Stepwise modification of a nanobody against a glyoxalase-like protein

The target was a glyoxalase-like domain-containing protein from Alphaproteobacteria.

Target sequence: MRFTLELDHLAVVARTLEEGCSYVEAVLGAELSSGGKHDDMGTHNKLLSLGPDVYLEVIAIDPSAPKPKHRRWFNLDTYVGAPRMMNWICRTDDLDAALEEAPPGSGREMWLTRGDMRWQMAVPEFGKLPFDDASPALIHWGNSAHPSGRLPDHGFRLVRLDVFHPRAGELVDAFPSINRLQTTSVREGPEKRLIATIATPEGNRILA

Starting nanobody, numbered sequentially along the chain: EVQLVESGGGLVQAGGSLRLSCVASGIVEQWALQAWYRQPPGNERDWVATISSKQKIHADSVKGRFTVSRDNAKNTLYLQMNSLEPEDTATYYCWDRITEIWGQGTLVTVSS

The predicted pose of the binder on its target:
């Protein structure tokens, strides 16, 4: 194996952070923790721990930020509709090697910051990942501490992530390392969807 | 096929009240999560309130004035709107998470 690949976090996109957080909190019975601002992208977020190695992000355009010169990640510039689980993010120990395997259009390496954190991510030029964002975003934390270590852990856990796409077979053929992920499956379905089963203190819930 | 039908809109003076209803036609075995949205004239659709089995959550702009509720036996979602302001003028839509269906909307006009 030329690089490691692990599920890092899930992203719910919304037109506003208030709307996105209301959706997630109502589904899970949770209260999200403060996140921060992504100066380079003009976005902000709130977070929920899903254990020591995985978290959930709710992300939206930051209305207080100047418009960046480029398309925002997560296809946020054109997003319409209700909050939705849109993206999944995998971490790797070698972003260059992972990108050599990943489908074309998986992005360019960029250094990014949020607060005192600094990391690399492959950011697609037009904000959208291959296979309608069914292909995972790729992140490399380097020497930075993983965000889950700074989040309160209230007992929420990811049980399973199911990624659906009409061309799921093509995605897996193009990026075979995603078949080795624990708790994640990539399956054929009539439309692109991400469906997370999350264990909560009051039983399992579906976030989509 | 499930359809959502909003009703209860109309013309009301500022400070008045209205109660909106959203009835689901067809059988939805379980209401998991529903929301109210509104679209002011010439503007984008805005979130108003969300209801689930666990919580009712309102946008800050309507908190204390609007209350979302539902009657699962009648497959009906409600929005009680009190202390209406001209800024509340909009077409109000209900939305269901499971079906991802929007209703056709009901117009609320608040005169100053």
């Amino acid at each position: 194996m030329r690089f490691t690949l692990e599920l890092d976090h899930l992203a719910v996109v919304a037109r506003t952070l208030e709307e996105g957080c209301s959706y997630v909190e109502a589904v899970l019975g949770a209260e999200l923790s403060s996140g921060g601002k992504h100066d380079d992208m003009g976005t902000h977020n709130k977070l929920l721990s899903l254990g020591p190695d995985v978290y959930l992000e709710v992300i939206a355009i930051d209305p207080s930020a100047p418009k960046p010169k480029h398309r925002r990640w997560f296809n946020l510039d054109t997003y319409v509709g209700a909050p939705r689980m849109m993206n999944w993010i995998c971490r790797t120990d070698d972003l260059d090697a992972a990108l050599e395997e990943a489908p074309p259009g998986s992005g360019r390496e960029m250094w990014l910051t949020r607060g005192d954190m600094r990391w690399q991510m492959a950011v697609p030029e037009f904000g959208k990942l291959p296979f309608d964002d069914a292909s995972p975003a790729l992140i490399h934390w380097g020497n930075s501490a993983h965000p889950s270590g700074r989040l309160p852990d209230h007992g929420f856990r990811l049980v399973r992530l199911d990624v659906f796409h009409p061309r799921a077979g093509e995605l897996v053929d193009a990026f075979p390392s995603i078949n080795r992920l624990q708790t994640t499956s990539v399956r054929e379905g009539p439309e692109k969807r991400l469906i997370a089963t999350i264990a909560t203190p009051e039983g399992n819930r579906i976030l989509a | 096929e499930v359809q959502l039908v909003e009703s209860g809109g109309g013309l009301v003076q500022a400070g008045g009240s209205l109660r909106l209803s959203c009835v689901a036609s067809g059988i939805v075995e379980q209401w998991a999560l529903q929301a109210w949205y509104r679209q002011p004239p010439g503007n984008e659709r805005d979130w108003v309130a969300t209801i689930s089995s666990k919580q009712k959550i309102h946008a800050d702009s309507v908190k204390g004035r609007f209350t979302v509720s539902r009657d699962n036996a009648k497959n009906t979602l409600y929005l009680q709107m009190n202390s209406l302001e001209p800024e509340d003028t909009a077409t109000y839509y209900c939305w269901d998470r499971i079906t991802e269906i929007w209703g056709q909307g009901t117009l609320v006009t608040v005169s100053s």

Nothing was measured experimentally, and every structure and effect described here came from computational prediction.

In the first round, the nanobody's Thr50, a CDR2 residue that only grazed Ser22 and Ala26 on a target helix, was changed to Ser. The replacement was predicted to be strongly deleterious, and the starting sequence remained the working design. No reliable binding pose emerged. Serine lacks only a methyl group, and the faint original contacts did not explain so large an effect.

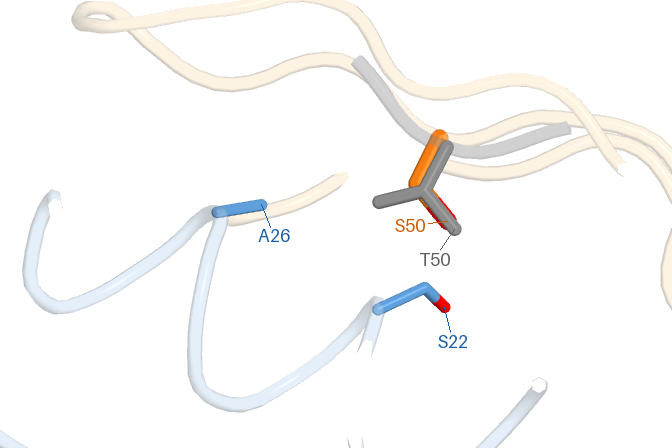
Thr50 to Ser near the target's Ser22 and Ala26, with the old side chain gray, the new one orange and target residues blue. The close-ups each come from a single predicted structure, whose polar contacts are dashed; the description keeps to bonds found in a majority of the models.

The second round combined Leu33 to Gly in CDR1 with Thr50 to Ile. Leu33 had rested against the target's Tyr23 and Ala26, and Thr50 lightly against Ser22 and Ala26. The pair was expected to hurt and was not kept. Ile50 reached the target's Ser22, Tyr23 and Ala26, but Gly33 merely brushed Val27, and the nanobody's Asp60 lost a backbone hydrogen bond to the target's Glu18. The larger isoleucine may have compensated only partly for the missing leucine side chain.

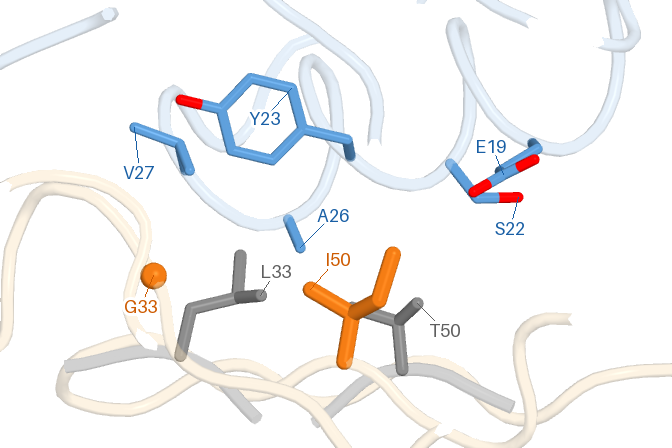
Leu33 to Gly and Thr50 to Ile, with the target's Glu19, Ser22, Tyr23, Ala26 and Val27.

The third round made Leu33 to Phe and Ser52 to Ala. Leu33 lay on the target's Tyr23 and Ala26, while Ser52, in CDR2, touched Ala26 and hydrogen-bonded to its backbone. Predicted to be highly deleterious, the variant had no dependable pose and was discarded. Crowding by the ring or loss of the hydroxyl could have been responsible.

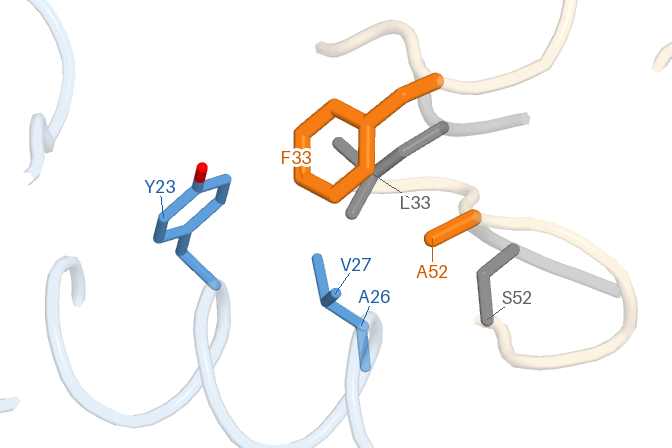
Leu33 to Phe and Ser52 to Ala, with the target's Tyr23, Ala26 and Val27.

In the fourth round, CDR2 received Gln55 to Phe and Ile57 to Thr. Gln55 had skimmed the target's Glu25, Ala26, Gly29 and Ala30, and Ile57 had covered Ser22 and Ala26. These replacements were expected to help, and both entered the working design. Phe55 now lay against the target's Ala26, while Thr57 retained only Ser22. A ring plausibly suited the alanine's nonpolar surface better than a flexible amide, although neither replacement was tried alone.

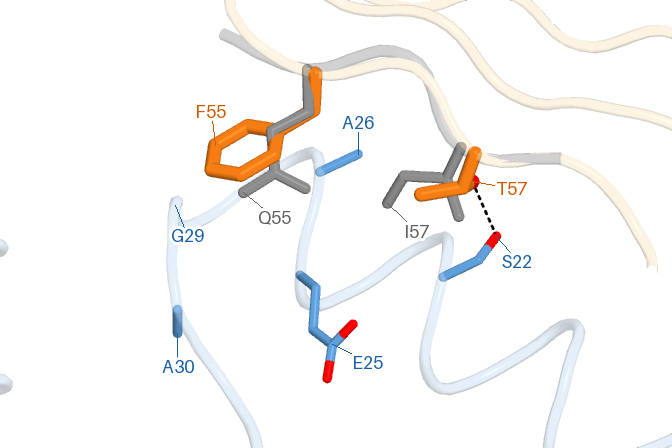
Gln55 to Phe and Ile57 to Thr, with the target's Ser22, Glu25, Ala26, Gly29 and Ala30.

Thr50 to Val and Ser52 to Asp followed in the fifth round. In the working design, Thr50 hydrogen-bonded to the target's Ser22, and Ser52 to the backbone of Ala26. The combination was expected to hurt badly and was dropped. The nanobody adopted a different pose, with Val50 against the target's Ile195 and Asp52 in a salt bridge with Arg193. Removing both hydroxyls probably undermined the original fit along the helix.

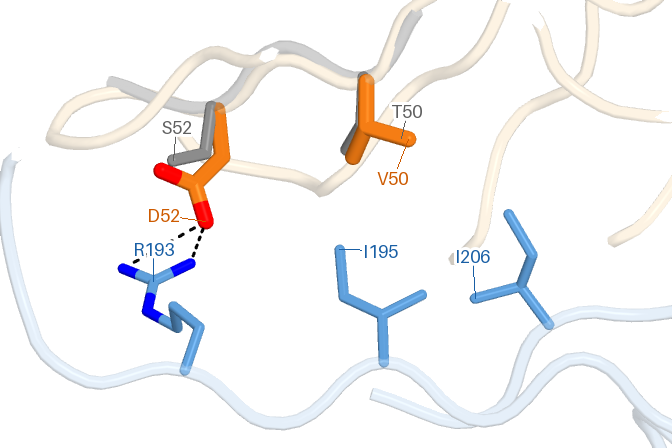
Thr50 to Val and Ser52 to Asp near the target's Arg193, Ile195 and Ile206, with the old nanobody laid onto the new pose.

The sixth round paired Leu33 to Phe with Ser52 to Glu, altering the contact with the target's Tyr23 and Ala26 and the hydrogen bond to the Ala26 backbone, respectively. The effect was predicted to be severely deleterious, so neither was retained. The complex could not be modelled with confidence. Both side chains were larger, and glutamate cannot donate a hydrogen bond as serine does, so either might have been at fault.

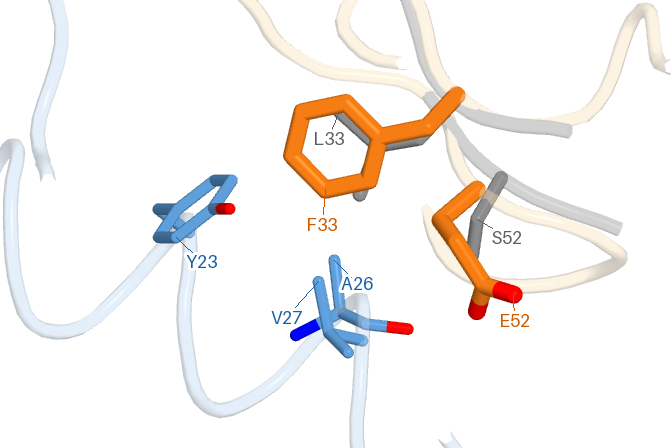
Leu33 to Phe and Ser52 to Glu, laid onto the earlier design's pose beside the target's Tyr23, Ala26 and Val27.

The seventh round made only Ser52 to Gly, removing the side chain at the hydrogen bond to the target's Ala26 backbone. This alone was expected to hurt greatly, and serine stayed. No credible pose was found. Ser52 therefore appeared important in itself, perhaps because it fitted closely against the helix, or because glycine loosened the loop.

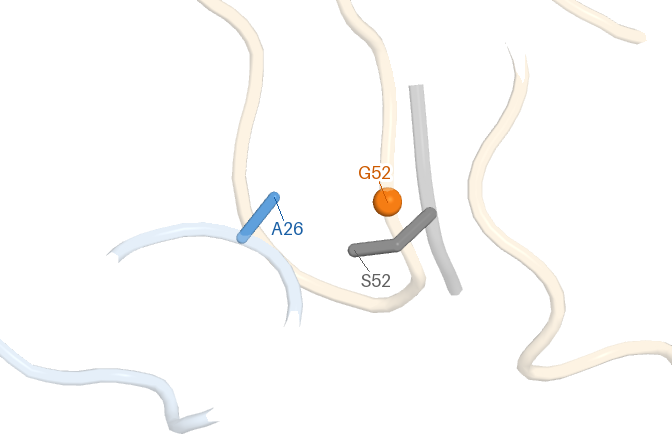
Ser52 to Gly beside the target's Ala26.

In the eighth round, Trp95 to Ala shortened a CDR3 residue that leaned on Ala82 in a target loop. The replacement was rejected, having been predicted to be strongly deleterious. Its position on the target could not be established. The large indole probably filled space at the interface, and may also have supported CDR3, in a way that a methyl group could not.

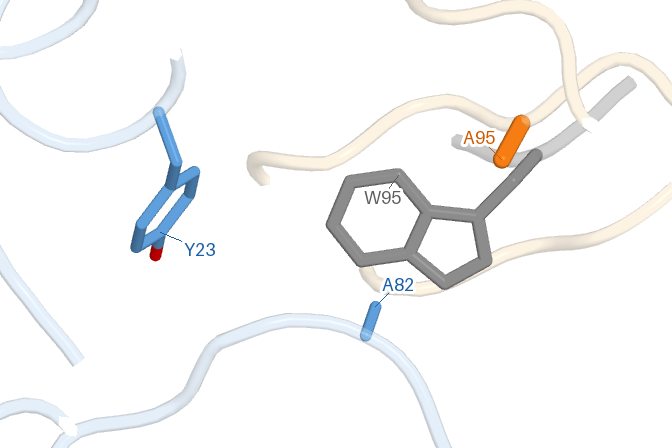
Trp95 to Ala, with the target's Tyr23 and Ala82.

The ninth round introduced Leu33 to Val and Phe55 to His. Leu33 had contacted the target's Tyr23 and Ala26, and Phe55 its Ala26. Together they were predicted to be beneficial, and the working design took up both. Val33 sat on the target's Ala26 and Val27, and His55 on Glu25 and Ala26. The nanobody's Trp31, Glu44 and Thr50 also gained packing against the target's Arg205, Arg15 and Ser22, respectively. A shorter side chain at 33 may have let the surfaces settle together, or a polar ring may have suited the neighbouring glutamate.

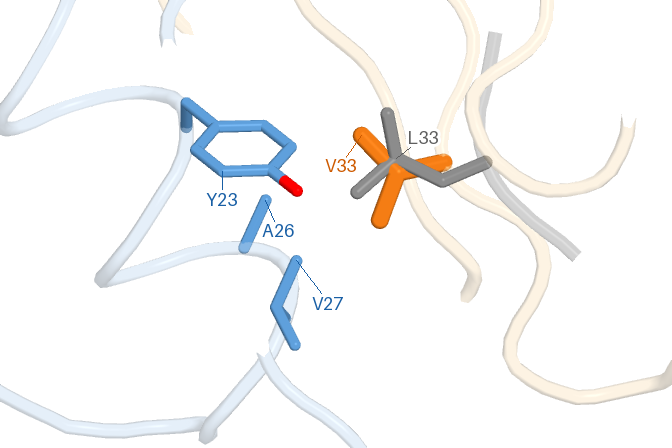
Leu33 to Val, with the target's Tyr23, Ala26 and Val27.

Ser52 to Trp and Trp95 to Val made up the tenth round. At this stage Ser52 rested on the target's Ala26, and Trp95 on Tyr23 and Ala82. The pair was expected to hurt considerably and was set aside. No trustworthy pose resulted. Added bulk at 52 and lost bulk at 95 were both plausible causes, since each position had already proved sensitive.

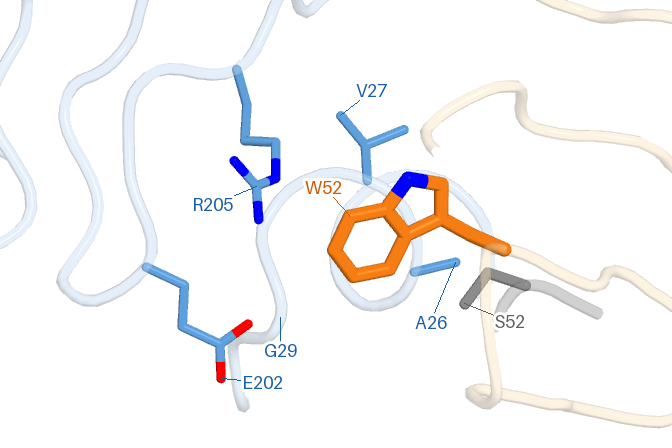
Ser52 to Trp, with the target's Ala26, Val27, Gly29, Glu202 and Arg205.

The eleventh round tested Val33 to Tyr with Glu100 to Val. Val33 had lain against the target's Ala26 and Val27, and Glu100, in CDR3, had formed a salt bridge with Arg193. Predicted to be highly deleterious, these replacements left the working design unchanged. The variant had no convincing pose. As with phenylalanine, a ring at 33 may have been too large, but the simultaneous removal of the charge prevented a firm conclusion.

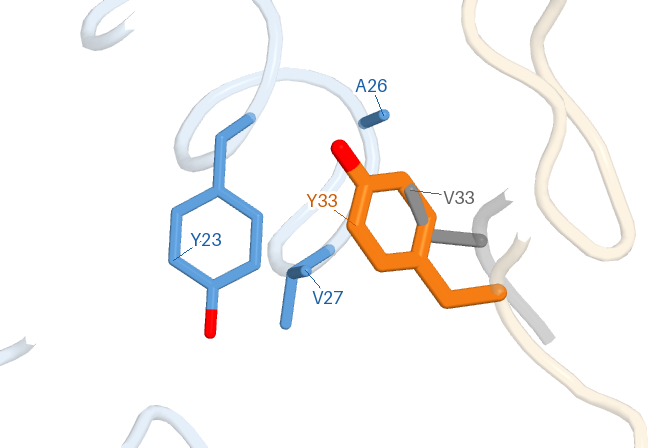
Val33 to Tyr, with the target's Tyr23, Ala26 and Val27.

In the twelfth round, Trp31 to Ser in CDR1 accompanied Ser52 to Tyr. Trp31 had touched the target's Arg205, and Ser52 its Ala26. The result was expected to hurt substantially and was not adopted. Ser31 made no lasting contact, whereas Tyr52 spread across the target's Ala26, Val27 and Arg205. The nanobody's Val33, Glu44 and Thr50 each lost a contact, suggesting that the tyrosine gained its reach by displacing the rest of the interface.

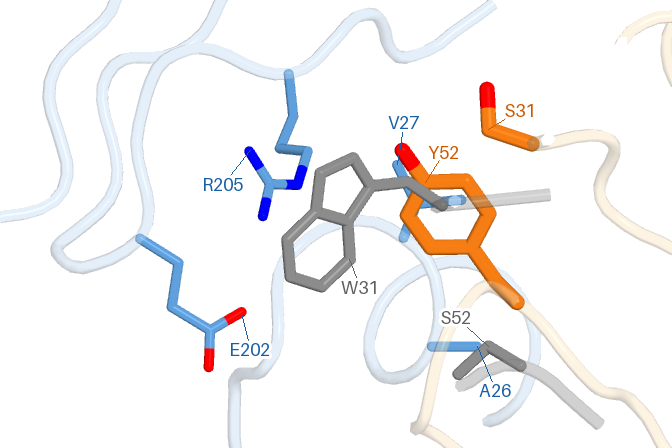
Trp31 to Ser and Ser52 to Tyr, with the target's Ala26, Val27, Glu202 and Arg205.

The thirteenth round made Arg97 to Tyr in CDR3. The arginine had lain over the target's Tyr23 and Val27 and hydrogen-bonded to the backbone of Ile206. This replacement was expected to help and joined the working design. Tyr97 fitted against the target's Tyr23, Ala82 and Pro83, although the nanobody's Trp31, Glu44 and Trp95 each gave up a contact. This largely nonpolar patch seemed to prefer an uncharged side chain.

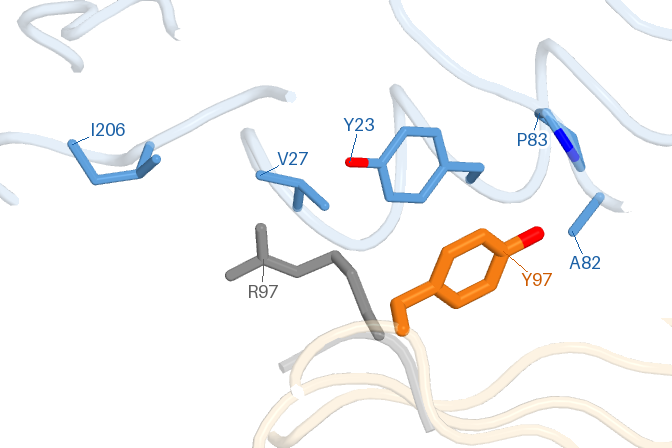
Arg97 to Tyr, with the target's Tyr23, Val27, Ala82, Pro83 and Ile206.

The fourteenth round combined Tyr97 to Glu with Thr99 to Arg. Tyr97 covered the target's Tyr23, Ala82 and Pro83, while nearby Thr99 had no consistent target contact. The combination was predicted to be strongly deleterious and was abandoned. Glu97 kept only the target's Tyr23, and Arg99 found no steady partner. Despite a few contacts gained elsewhere, placing a carboxylate on the nonpolar patch was the likelier source of harm.

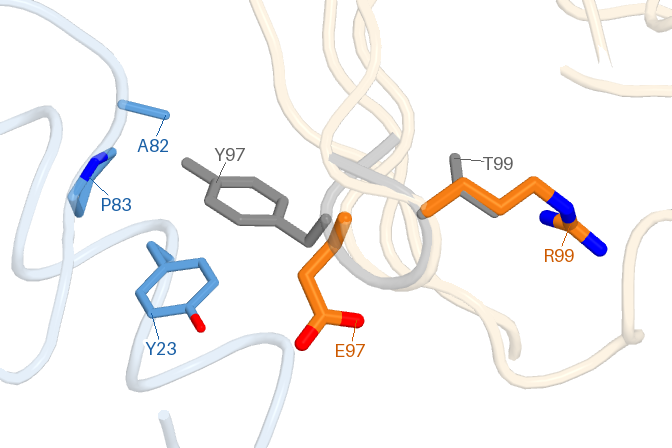
Tyr97 to Glu and Thr99 to Arg, with the target's Tyr23, Ala82 and Pro83.

In the fifteenth round, His58 to Asn in CDR2 came with Tyr97 to Val. His58 had just grazed the target's Glu18, and Tyr97 had contacted Tyr23, Ala82 and Pro83. The pair was predicted to be neutral, and the working design stood. Asn58 remained marginal, Val97 touched only the target's Tyr23, and the nanobody's Ser52 hydrogen bond and Glu44 salt bridge disappeared. Nonpolar character at 97 thus seemed to matter more than the ring's full reach.

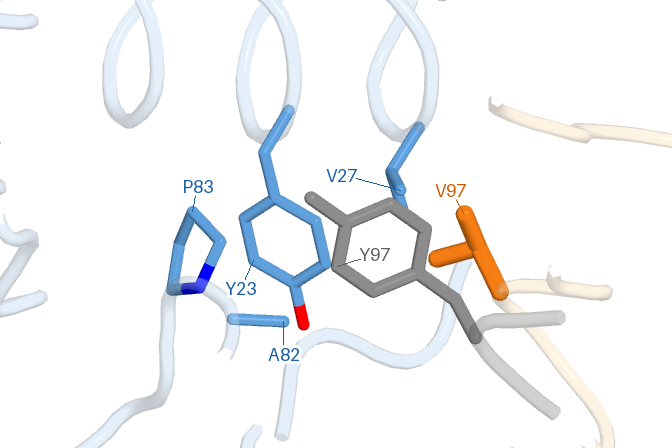
Tyr97 to Val, with the target's Tyr23, Val27, Ala82 and Pro83.

Glu100 to Tyr, in the sixteenth round, replaced the salt-bridge partner of the target's Arg193. It was expected to hurt, and glutamate was retained. Tyr100 lay against the target's Arg84, Arg193 and Ala208 and hydrogen-bonded to the Ala208 backbone. Beside two arginines, these broader contacts were apparently worth less than a negative charge.

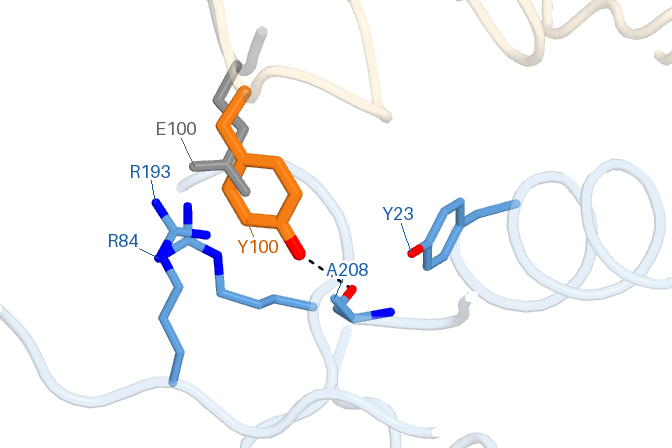
Glu100 to Tyr, with the target's Tyr23, Arg84, Arg193 and Ala208.

The seventeenth round joined Ser52 to Ala with Tyr97 to Glu. Ser52 had touched and hydrogen-bonded to the target's Ala26, and Tyr97 had covered Tyr23, Ala82 and Pro83. Neither was kept, as the variant was predicted to be severely deleterious. Ala52 preserved the contact without the bond, Glu97 hydrogen-bonded to the target's Tyr23 but left Ala82 and Pro83, and the nanobody's Thr50 came away from the target's Ser22. Both replacements had appeared in unfavorable pairs before, and either could have contributed.

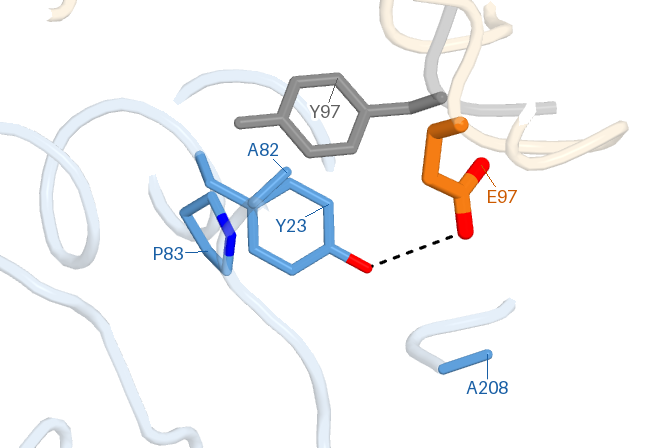
Tyr97 to Glu, with the target's Tyr23, Ala82, Pro83 and Ala208.

The eighteenth round made His55 to Asn, where the histidine had rested on the target's Glu25, Ala26 and Gly29. The change was predicted to be neutral and was not carried forward. Asn55 only brushed the target's Glu25 and Ala26, and the salt bridge from the nanobody's Glu44 to the target's Arg15 was lost. Neither that bridge nor a ring at 55 appeared essential.

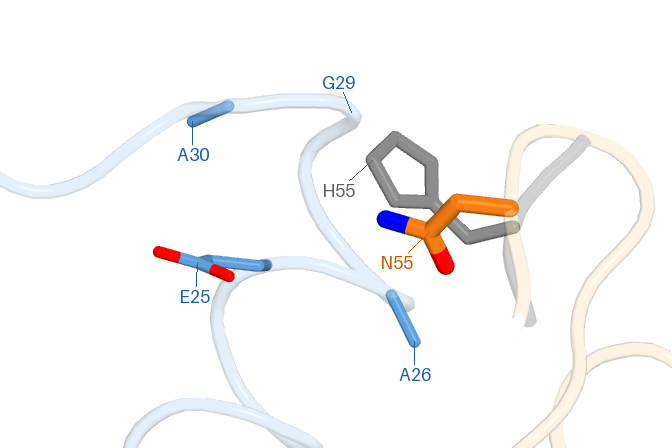
His55 to Asn, with the target's Glu25, Ala26, Gly29 and Ala30.

The best design overall was that of the thirteenth round, carrying Leu33 to Val, Gln55 to His, Ile57 to Thr and Arg97 to Tyr. Its interface was modelled confidently, and it was predicted to be a large improvement on the start.

Final nanobody: EVQLVESGGGLVQAGGSLRLSCVASGIVEQWAVQAWYRQPPGNERDWVATISSKHKTHADSVKGRFTVSRDNAKNTLYLQMNSLEPEDTATYYCWDYITEIWGQGTLVTVSS

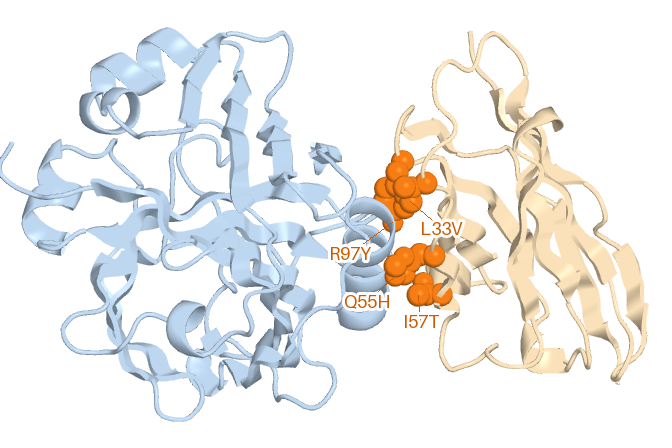
The final complex, with the target pale blue, the nanobody pale orange and side chains that differ from the start as orange spheres.

The predictions favored a close fit along the target helix from Glu18 to Val27. On the nanobody, this meant a modest aliphatic residue at 33 against the target's Ala26 and Val27, with Thr50 and Ser52 offering small hydroxyl-bearing side chains to Ser22 and Ala26. The framework residues Tyr37 and Trp47 also lay on this helix, and Lys54 paired with the target's Glu202, but none was varied. In CDR3, the predictions favored a bulky Trp95 and an uncharged, hydrophobic residue at 97 for the target's Tyr23, Ala82 and Pro83 patch, and an acidic residue at 100 for its Arg193. Positions 55 and 58 appeared more tolerant. They argued against replacing Thr50 or Ser52, shrinking Trp95 or removing the charge at 100 and, on the evidence of paired replacements only, against glycine or an aromatic ring at 33 and glutamate at 97.